The target is the Mu-like prophage FluMu N-terminal domain-containing protein from Herbaspirillum.

Target sequence: MGLVPYTNESAKFEHLGGTTIPPGDTRMVDETLVPGYEPAADKPAGAAEGGASDDGKDEQEKLLAAITAMLALNVPDIQAKLPELSDKELDALELAESGSEGKNRTTLLQAIATEKLGRVK

Starting minibinder sequence: SNFWNSMSKKERRIIKRIITGILSTMILMIRSILKEYPDYLSDREKRMLKRMRRMFFEMYVMVLLQ

Folding the sequences together gives this model.
């Protein structure tokens, strides 16, 4: 349940949930009405940014998506992936689990901490 | 080598650590508020805080990768 900005990119008026959106205009609409809605945590934020983009932008999007996907896994599956993560990715995953959209699972946080300690020389 | 480039990179690393520290603190505070004071928040306020938390995390990742 929530309102998201939706831009009508067609040349015709669109009718979404009782709201009429002129061509090229943006209105706040229910997120369930947006074409391509995915009820799982796969909500694209902002503009559909396909195509060739700045390398930094692609890297951010990939890391955000990877963290979201990992947070959806069970702890054992996430633990199997921890050795493959960079230091930055481990820090981001830890923060996501403890502070953002993660479930603050103690077992996962301990596993992440153990992995980080194993990397310290 | 260009001294300005060298100083900018060193200062960038320091500023980056400060900004990621601030962002992580803000993210953790929002989570704490949502956990400890839910009765003081309307549904709209809770949604706003969750959106802010996500925005700060996206910024954290952006800065981390710089």
């Amino acid at each position: 349940m929530g309102l998201v900005p939706y831009t009508n990119e067609s040349a015709k008026f669109e009718h979404l949930g009782g709201t009429t959106i002129p061509p090229g205009d943006t209105r706040m609409v229910d997120e369930t009405l947006v074409p391509g809605y995915e009820p799982a945590a796969d909500k694209p934020a902002g503009a559909a940014e396909g195509g060739a983009s700045d390398d930094g932008k692609d890297e951010q999007e990939k890391l955000l998506a990877a963290i979201t996907a990992m947070l959806a896994l069970n702890v054992p599956d996430i633990q199997a992936k921890l050795p493959e993560l960079s230091d930055k990715e481990l820090d981001a995953l830890e923060l996501a689990e403890s502070g953002s959209e993660g479930k603050n699972r103690t077992t996962l946080l301990q596993a992440i901490a153990t992995e980080k300690l194993g990397r310290v020389k | 080598s260009n001294f300005w480039n060298s100083m900018s990179k060193k200062e960038r690393r320091i500023i980056k650590r400060i900004i990621t520290g601030i962002l992580s603190t803000m993210i953790l505070m929002i989570r704490s508020i949502l956990k400890e004071y839910p009765d003081y928040l309307s549904d709209r306020e809770k949604r706003m805080l969750k959106r802010m938390r996500r925005m700060f995390f996206e910024m954290y990742v952006m800065v981390l990768l710089q």

Every structure and binding outcome here is a computed prediction, and none has been measured.

## Mutant 1: R31N

Swapping R31 for asparagine in the binder's first helix gives a large predicted loss against the starting design, our initial baseline. R31 hydrogen-bonds to the backbone of target E97, S98, S100 and G102 and lies against S98 and G99, where a target helix runs into a loop. Arginine suits such a site, since helix ends expose carbonyl oxygens to its positively charged tip. Asparagine is probably too short to reach them, and the mutant cannot be placed reliably on the target. R31 stays.

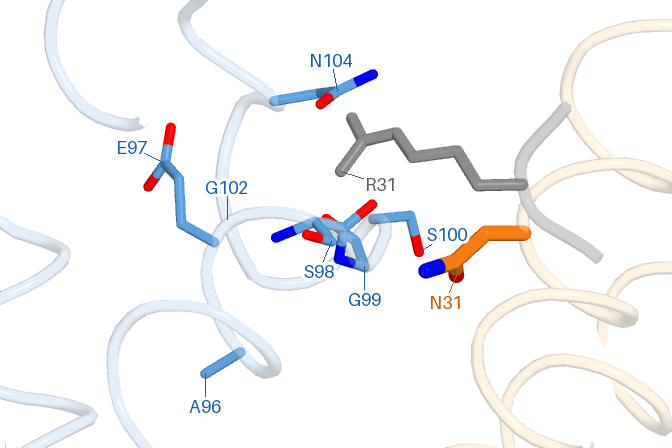
R31N beside target A96 to S100, G102 and N104, with the old side chain in gray, the new one in orange and target residues in blue. Throughout, dashed lines are the polar contacts of just the one model drawn; the text counts only contacts that most of the models share.

## Mutant 2: I15T/I27V

The I15T/I27V mutant is expected to be a stronger binder. Both swaps lie in the first helix. Position 15 has no lasting target contact before or after, while V27 touches target L95, G99 and S100 just as isoleucine does. Elsewhere, binder Y60 loses contact with target A92. The smaller valine seems sufficient for this patch, but the contacts do not explain the gain, and neither swap can be credited alone. Both enter the baseline.

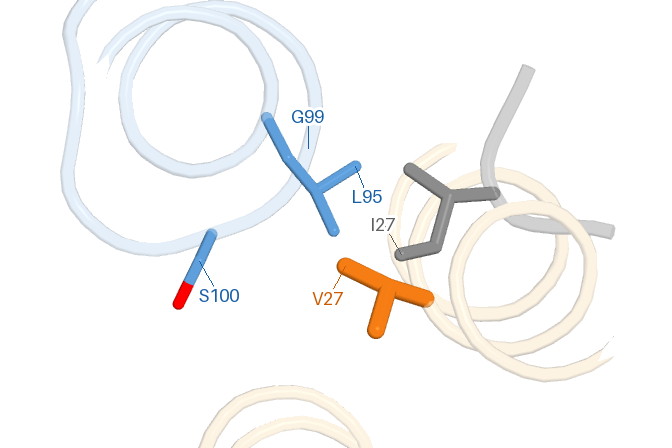
I27V with target L95, G99 and S100.

## Mutant 3: D43L/R53H

In the second helix, D43L/R53H is predicted to be deleterious. Position 43 stays clear of the target. R53 rests against target S100, whereas H53 touches G99, S100 and E101 and hydrogen-bonds to S100, including its backbone.

The binder also shifts. Its R31 picks up contacts with target S100 and N104, and its Y60 with A92, but V27 leaves G99 and S100, and R31 loses its bond to the E97 backbone. New local bonds may fail to repay the disturbance elsewhere. The baseline is unchanged.

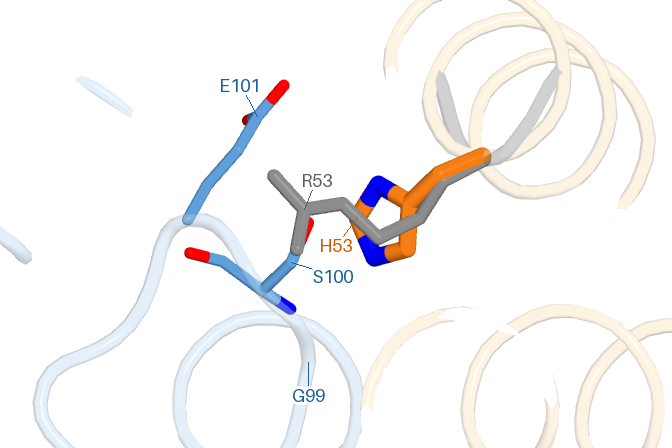
R53H with target G99, S100 and E101, the old binder overlaid on the new pose.

## Mutant 4: V27D

With V27D, the design is expected to be a much weaker binder. Valine sits against target L95, G99 and S100, and with aspartate no dependable bound arrangement emerges. The likely problem is that a carboxylate must shed water to lie against a leucine and a helix end, with little compensation. V27 is kept.

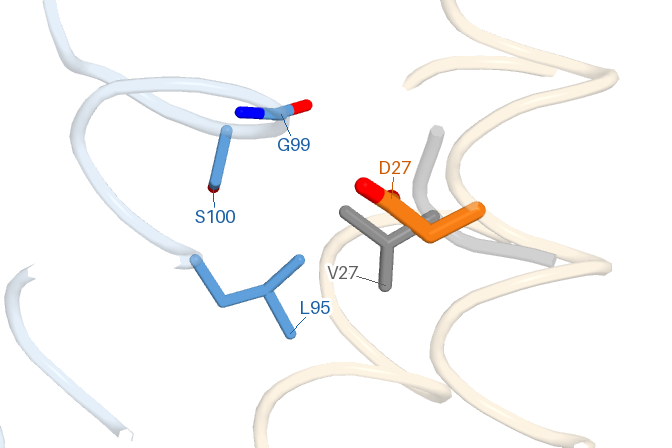
V27D overlaid on the earlier pose, with target L95, G99 and S100.

## Mutant 5: V27M/R31Q

Combining V27M/R31Q brings a large predicted loss. In the baseline, these residues together cover target L95 and the nearby helix end, but the mutant's position on the target is uncertain. Glutamine can donate hydrogen bonds yet lacks arginine's reach and charge, and methionine may crowd the valine site. R31N suggests that losing arginine could be enough, so methionine cannot be judged separately. Neither swap is retained.

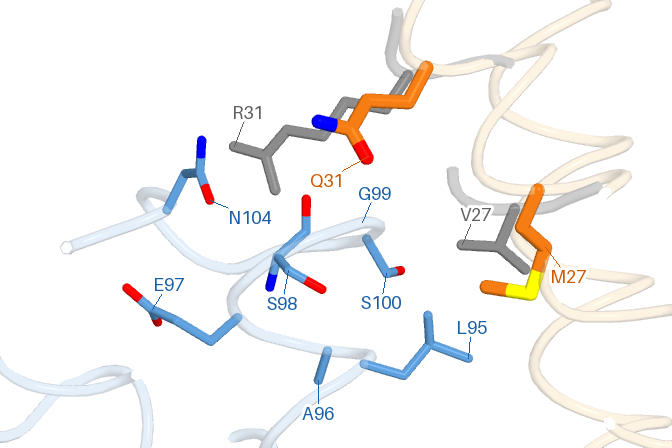
V27M/R31Q overlaid on the earlier pose, with target L95 to S100 and N104.

## Mutant 6: R31K/Y60M

R31K/Y60M is predicted to be strongly deleterious. It alters both the arginine that bonds to the target backbone and a second-helix tyrosine that leans on target L95, and no trustworthy complex results. Lysine keeps the charge but lacks the flat guanidinium group that can bridge several carbonyls. Charge alone may therefore be insufficient, although Y60M could share the blame. The baseline stands.

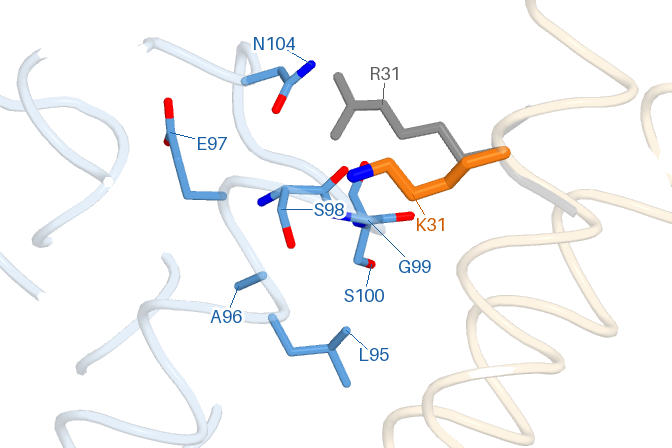
R31K overlaid on the earlier pose, with target L95 to S100 and N104.

## Mutant 7: F57E/L64F

A large predicted loss follows from F57E/L64F, both in the binder's second helix. F57 nestles among target L64, L95, A96 and S100. The binder's own L64 touches target D91 and A92 and makes a backbone hydrogen bond with K88. The mutant has no convincing placement. Putting a charge into the mostly nonpolar F57 site is a plausible cause, though the bulkier ring at binder position 64 may contribute. Both swaps are dropped.

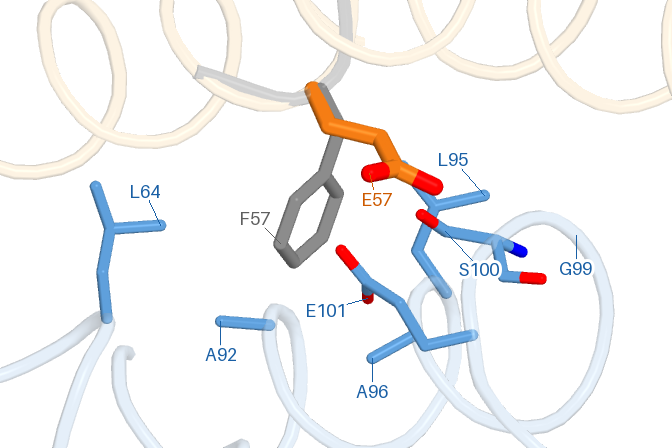
F57E overlaid on the earlier pose, with target residues including L64, A92, L95 and A96.

## Mutant 8: L28G/F57H

The L28G/F57H mutant is expected to be a far weaker binder. Binder L28 normally meets target L95 and S98, next to the patch that F57 fills, and the mutant finds no well-defined position. Glycine removes a side chain and tends to destabilize helices, while histidine is smaller and more polar than phenylalanine. Either effect could matter, and neither swap carries forward.

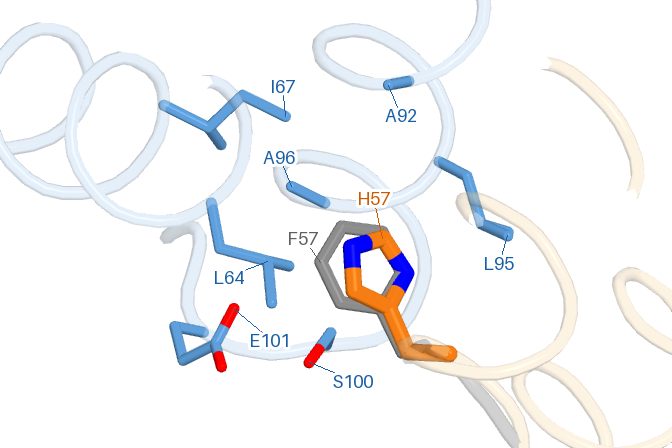
F57H overlaid on the earlier pose, with target residues including L64, I67, A92 and L95.

## Mutant 9: I19L/D43M

I19L/D43M, with one swap in each helix, is predicted to be beneficial. Neither position has a persistent target contact before or after, so the contacts offer no explanation. Leucine and methionine generally favor helices more than isoleucine and aspartate do, which might help the binder's fold, but their contributions cannot be separated. Both join I15T/I27V in the baseline.

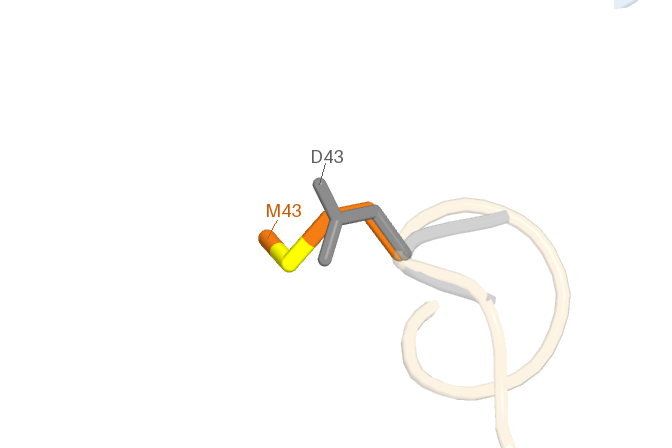
D43M, with the old binder overlaid on the new pose and no target residue near enough to draw.

## Mutant 10: R44L

The single swap R44L gives a predicted loss. R44, in the second helix, only grazes target A11, and leucine finds no regular partner. Farther away, binder V61 gains contact with target Q60, but binder R31 loses its bond to the E97 backbone, F57 its contact with I67, and L64 its backbone bond with K88. The effect thus appears indirect. The baseline keeps R44.

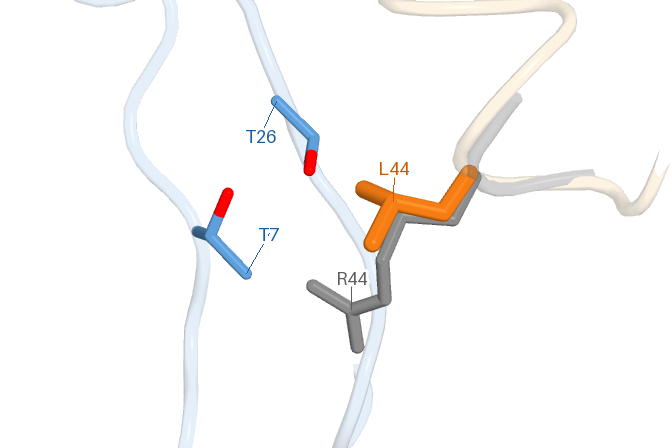
R44L with target T7 and T26, the old binder overlaid on the new pose.

## Mutant 11: R44Q

At the same position, R44Q is predicted to be neutral. Glutamine also gives up the faint contact with target A11, with no changes elsewhere. Neither that contact nor the positive charge seems necessary, so the previous loss may reflect leucine's nonpolar character. The swap is not adopted.

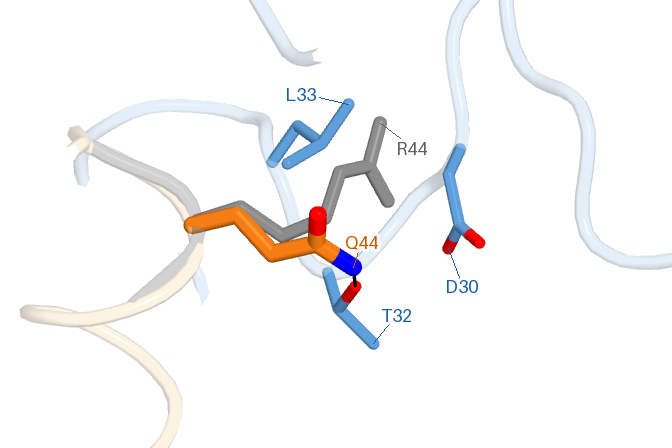
R44Q with target D30, T32 and L33, the old binder overlaid on the new pose.

## Mutant 12: R31F/F57Y

For R31F/F57Y, the predicted loss is large. Phenylalanine's side chain cannot replace the hydrogen bonds from R31 to the target backbone. Tyrosine adds a hydroxyl where the baseline's F57 sits among target L64, I67, A92, L95, A96 and S100. No reliable complex is obtained, but since losing R31 could account for that, tolerance for tyrosine remains unknown. Both swaps are set aside.

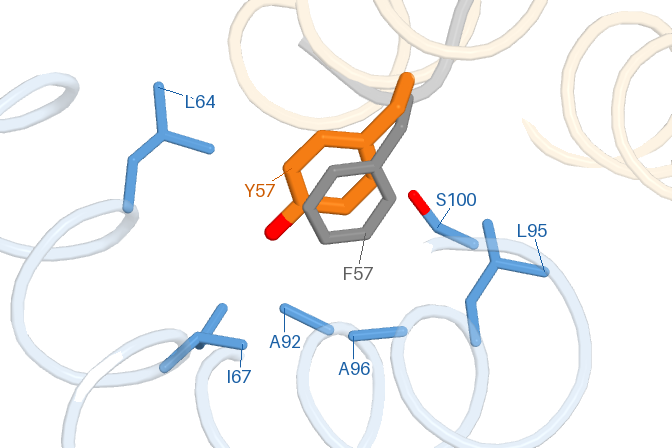
F57Y overlaid on the earlier pose, with target L64, I67, A92, L95, A96 and S100.

## Mutant 13: R44S

The R44S mutant is expected to bind about as well as the baseline. The glancing contact with target A11 disappears and the binder shifts, losing the bond from its R31 to the S98 backbone and the backbone bond between its L64 and target K88. Individual bonds can evidently lapse without a predicted cost. Serine fits the idea that position 44 accepts polar residues of various sizes, but the baseline does not change.

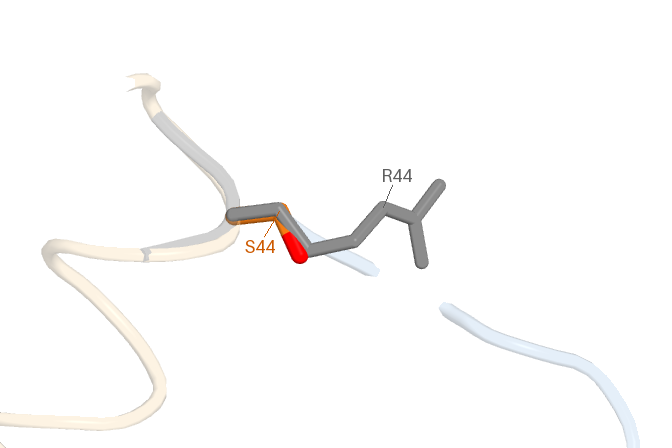
R44S, with the old binder overlaid on the new pose and no target residue within drawing range.

## Mutant 14: R53M/L65F

Together, the second-helix swaps R53M/L65F are predicted to be highly deleterious. Locally, little is lost: M53 keeps the contact with target S100 and adds G99, and F65 meets target E59, Q60 and L63 as leucine does. Binder R31, Y60 and L64 even gain contacts with target N104, A92 and K88, respectively.

However, binder V27 separates from G99 and S100, and R31 loses its bond to the G102 backbone. A poorer fit at the target loop may be responsible, though it cannot be traced to either swap. Neither is kept.

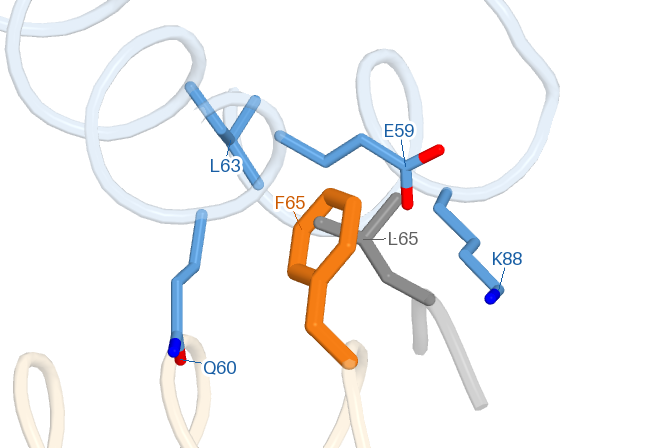
L65F with target E59, Q60, L63 and K88.

## Mutant 15: K35L/R53K

K35L/R53K yields a large predicted loss. K35, in the first helix, brushes target N104, which leucine does not. K53 stays against target S100 and adds a hydrogen bond to its backbone. The binder moves, bringing its Y60 to target A92 and its V61 to Q60, while R31 loses its bonds to the E97 and S100 backbone and F57 leaves I67. As with D43L/R53H, disturbing R31 may outweigh a new bond at position 53. The baseline holds.

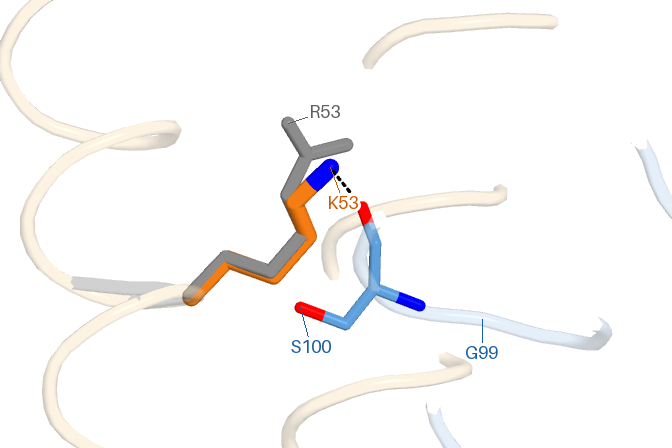
R53K with target G99 and S100, the old binder overlaid on the new pose.

## Mutant 16: L28H

In the first helix, L28H yields a predicted gain. Leucine touches target L95 and S98, whereas histidine lies against S98 and G99 and hydrogen-bonds to S98. Binder L64 loses its backbone bond with target K88, but the R31 bonds survive. Histidine probably suits this polar edge of the site because it offers the serine a partner while still providing a surface for contact. The swap enters the baseline.

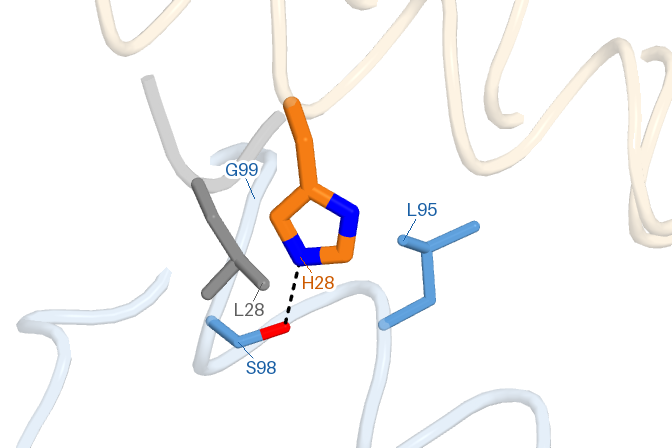
L28H with target L95, S98 and G99.

## The resulting design

The best design in the series carries I15T/I19L/I27V/L28H/D43M. It is expected to be a much stronger binder than the start, and its interface is modelled with confidence.

Final sequence: SNFWNSMSKKERRITKRILTGILSTMVHMIRSILKEYPDYLSMREKRMLKRMRRMFFEMYVMVLLQ

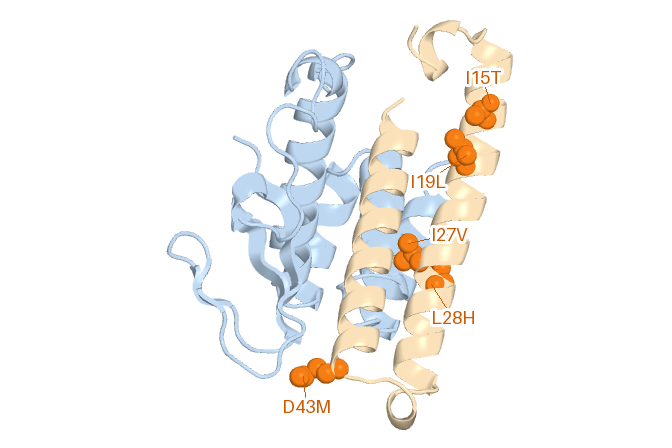
The final complex, with the target in pale blue, the binder in pale orange and side chains that differ from the start as orange spheres.

## What this target wants from a binder

The predictions favor a binder that grips the target's helix end and loop at E97 to G102 while covering the nonpolar patch around target L64 and L95. On the binder's first helix, this means arginine at 31 for the backbone hydrogen bonds, a compact nonpolar residue such as valine at 27, and histidine at 28 to pair with target S98.

On the second helix, the favored designs keep phenylalanine at 57, although its replacements all come with a second swap. Binder Y60, V61, L64 and L65 extend the nonpolar surface, R53 rests against target S100, and R54, never varied, forms a salt bridge with target E101. Outside the interface, the best design has T15, L19 and M43, whose separate effects are unknown.

The predictions argue against replacing R31, placing a negative charge at 27, or using leucine instead of a polar residue at 44. More tentatively, they disfavor polar side chains at 57 and swaps at 53, where added local contacts come with a disturbed hold on the target's helix end and loop.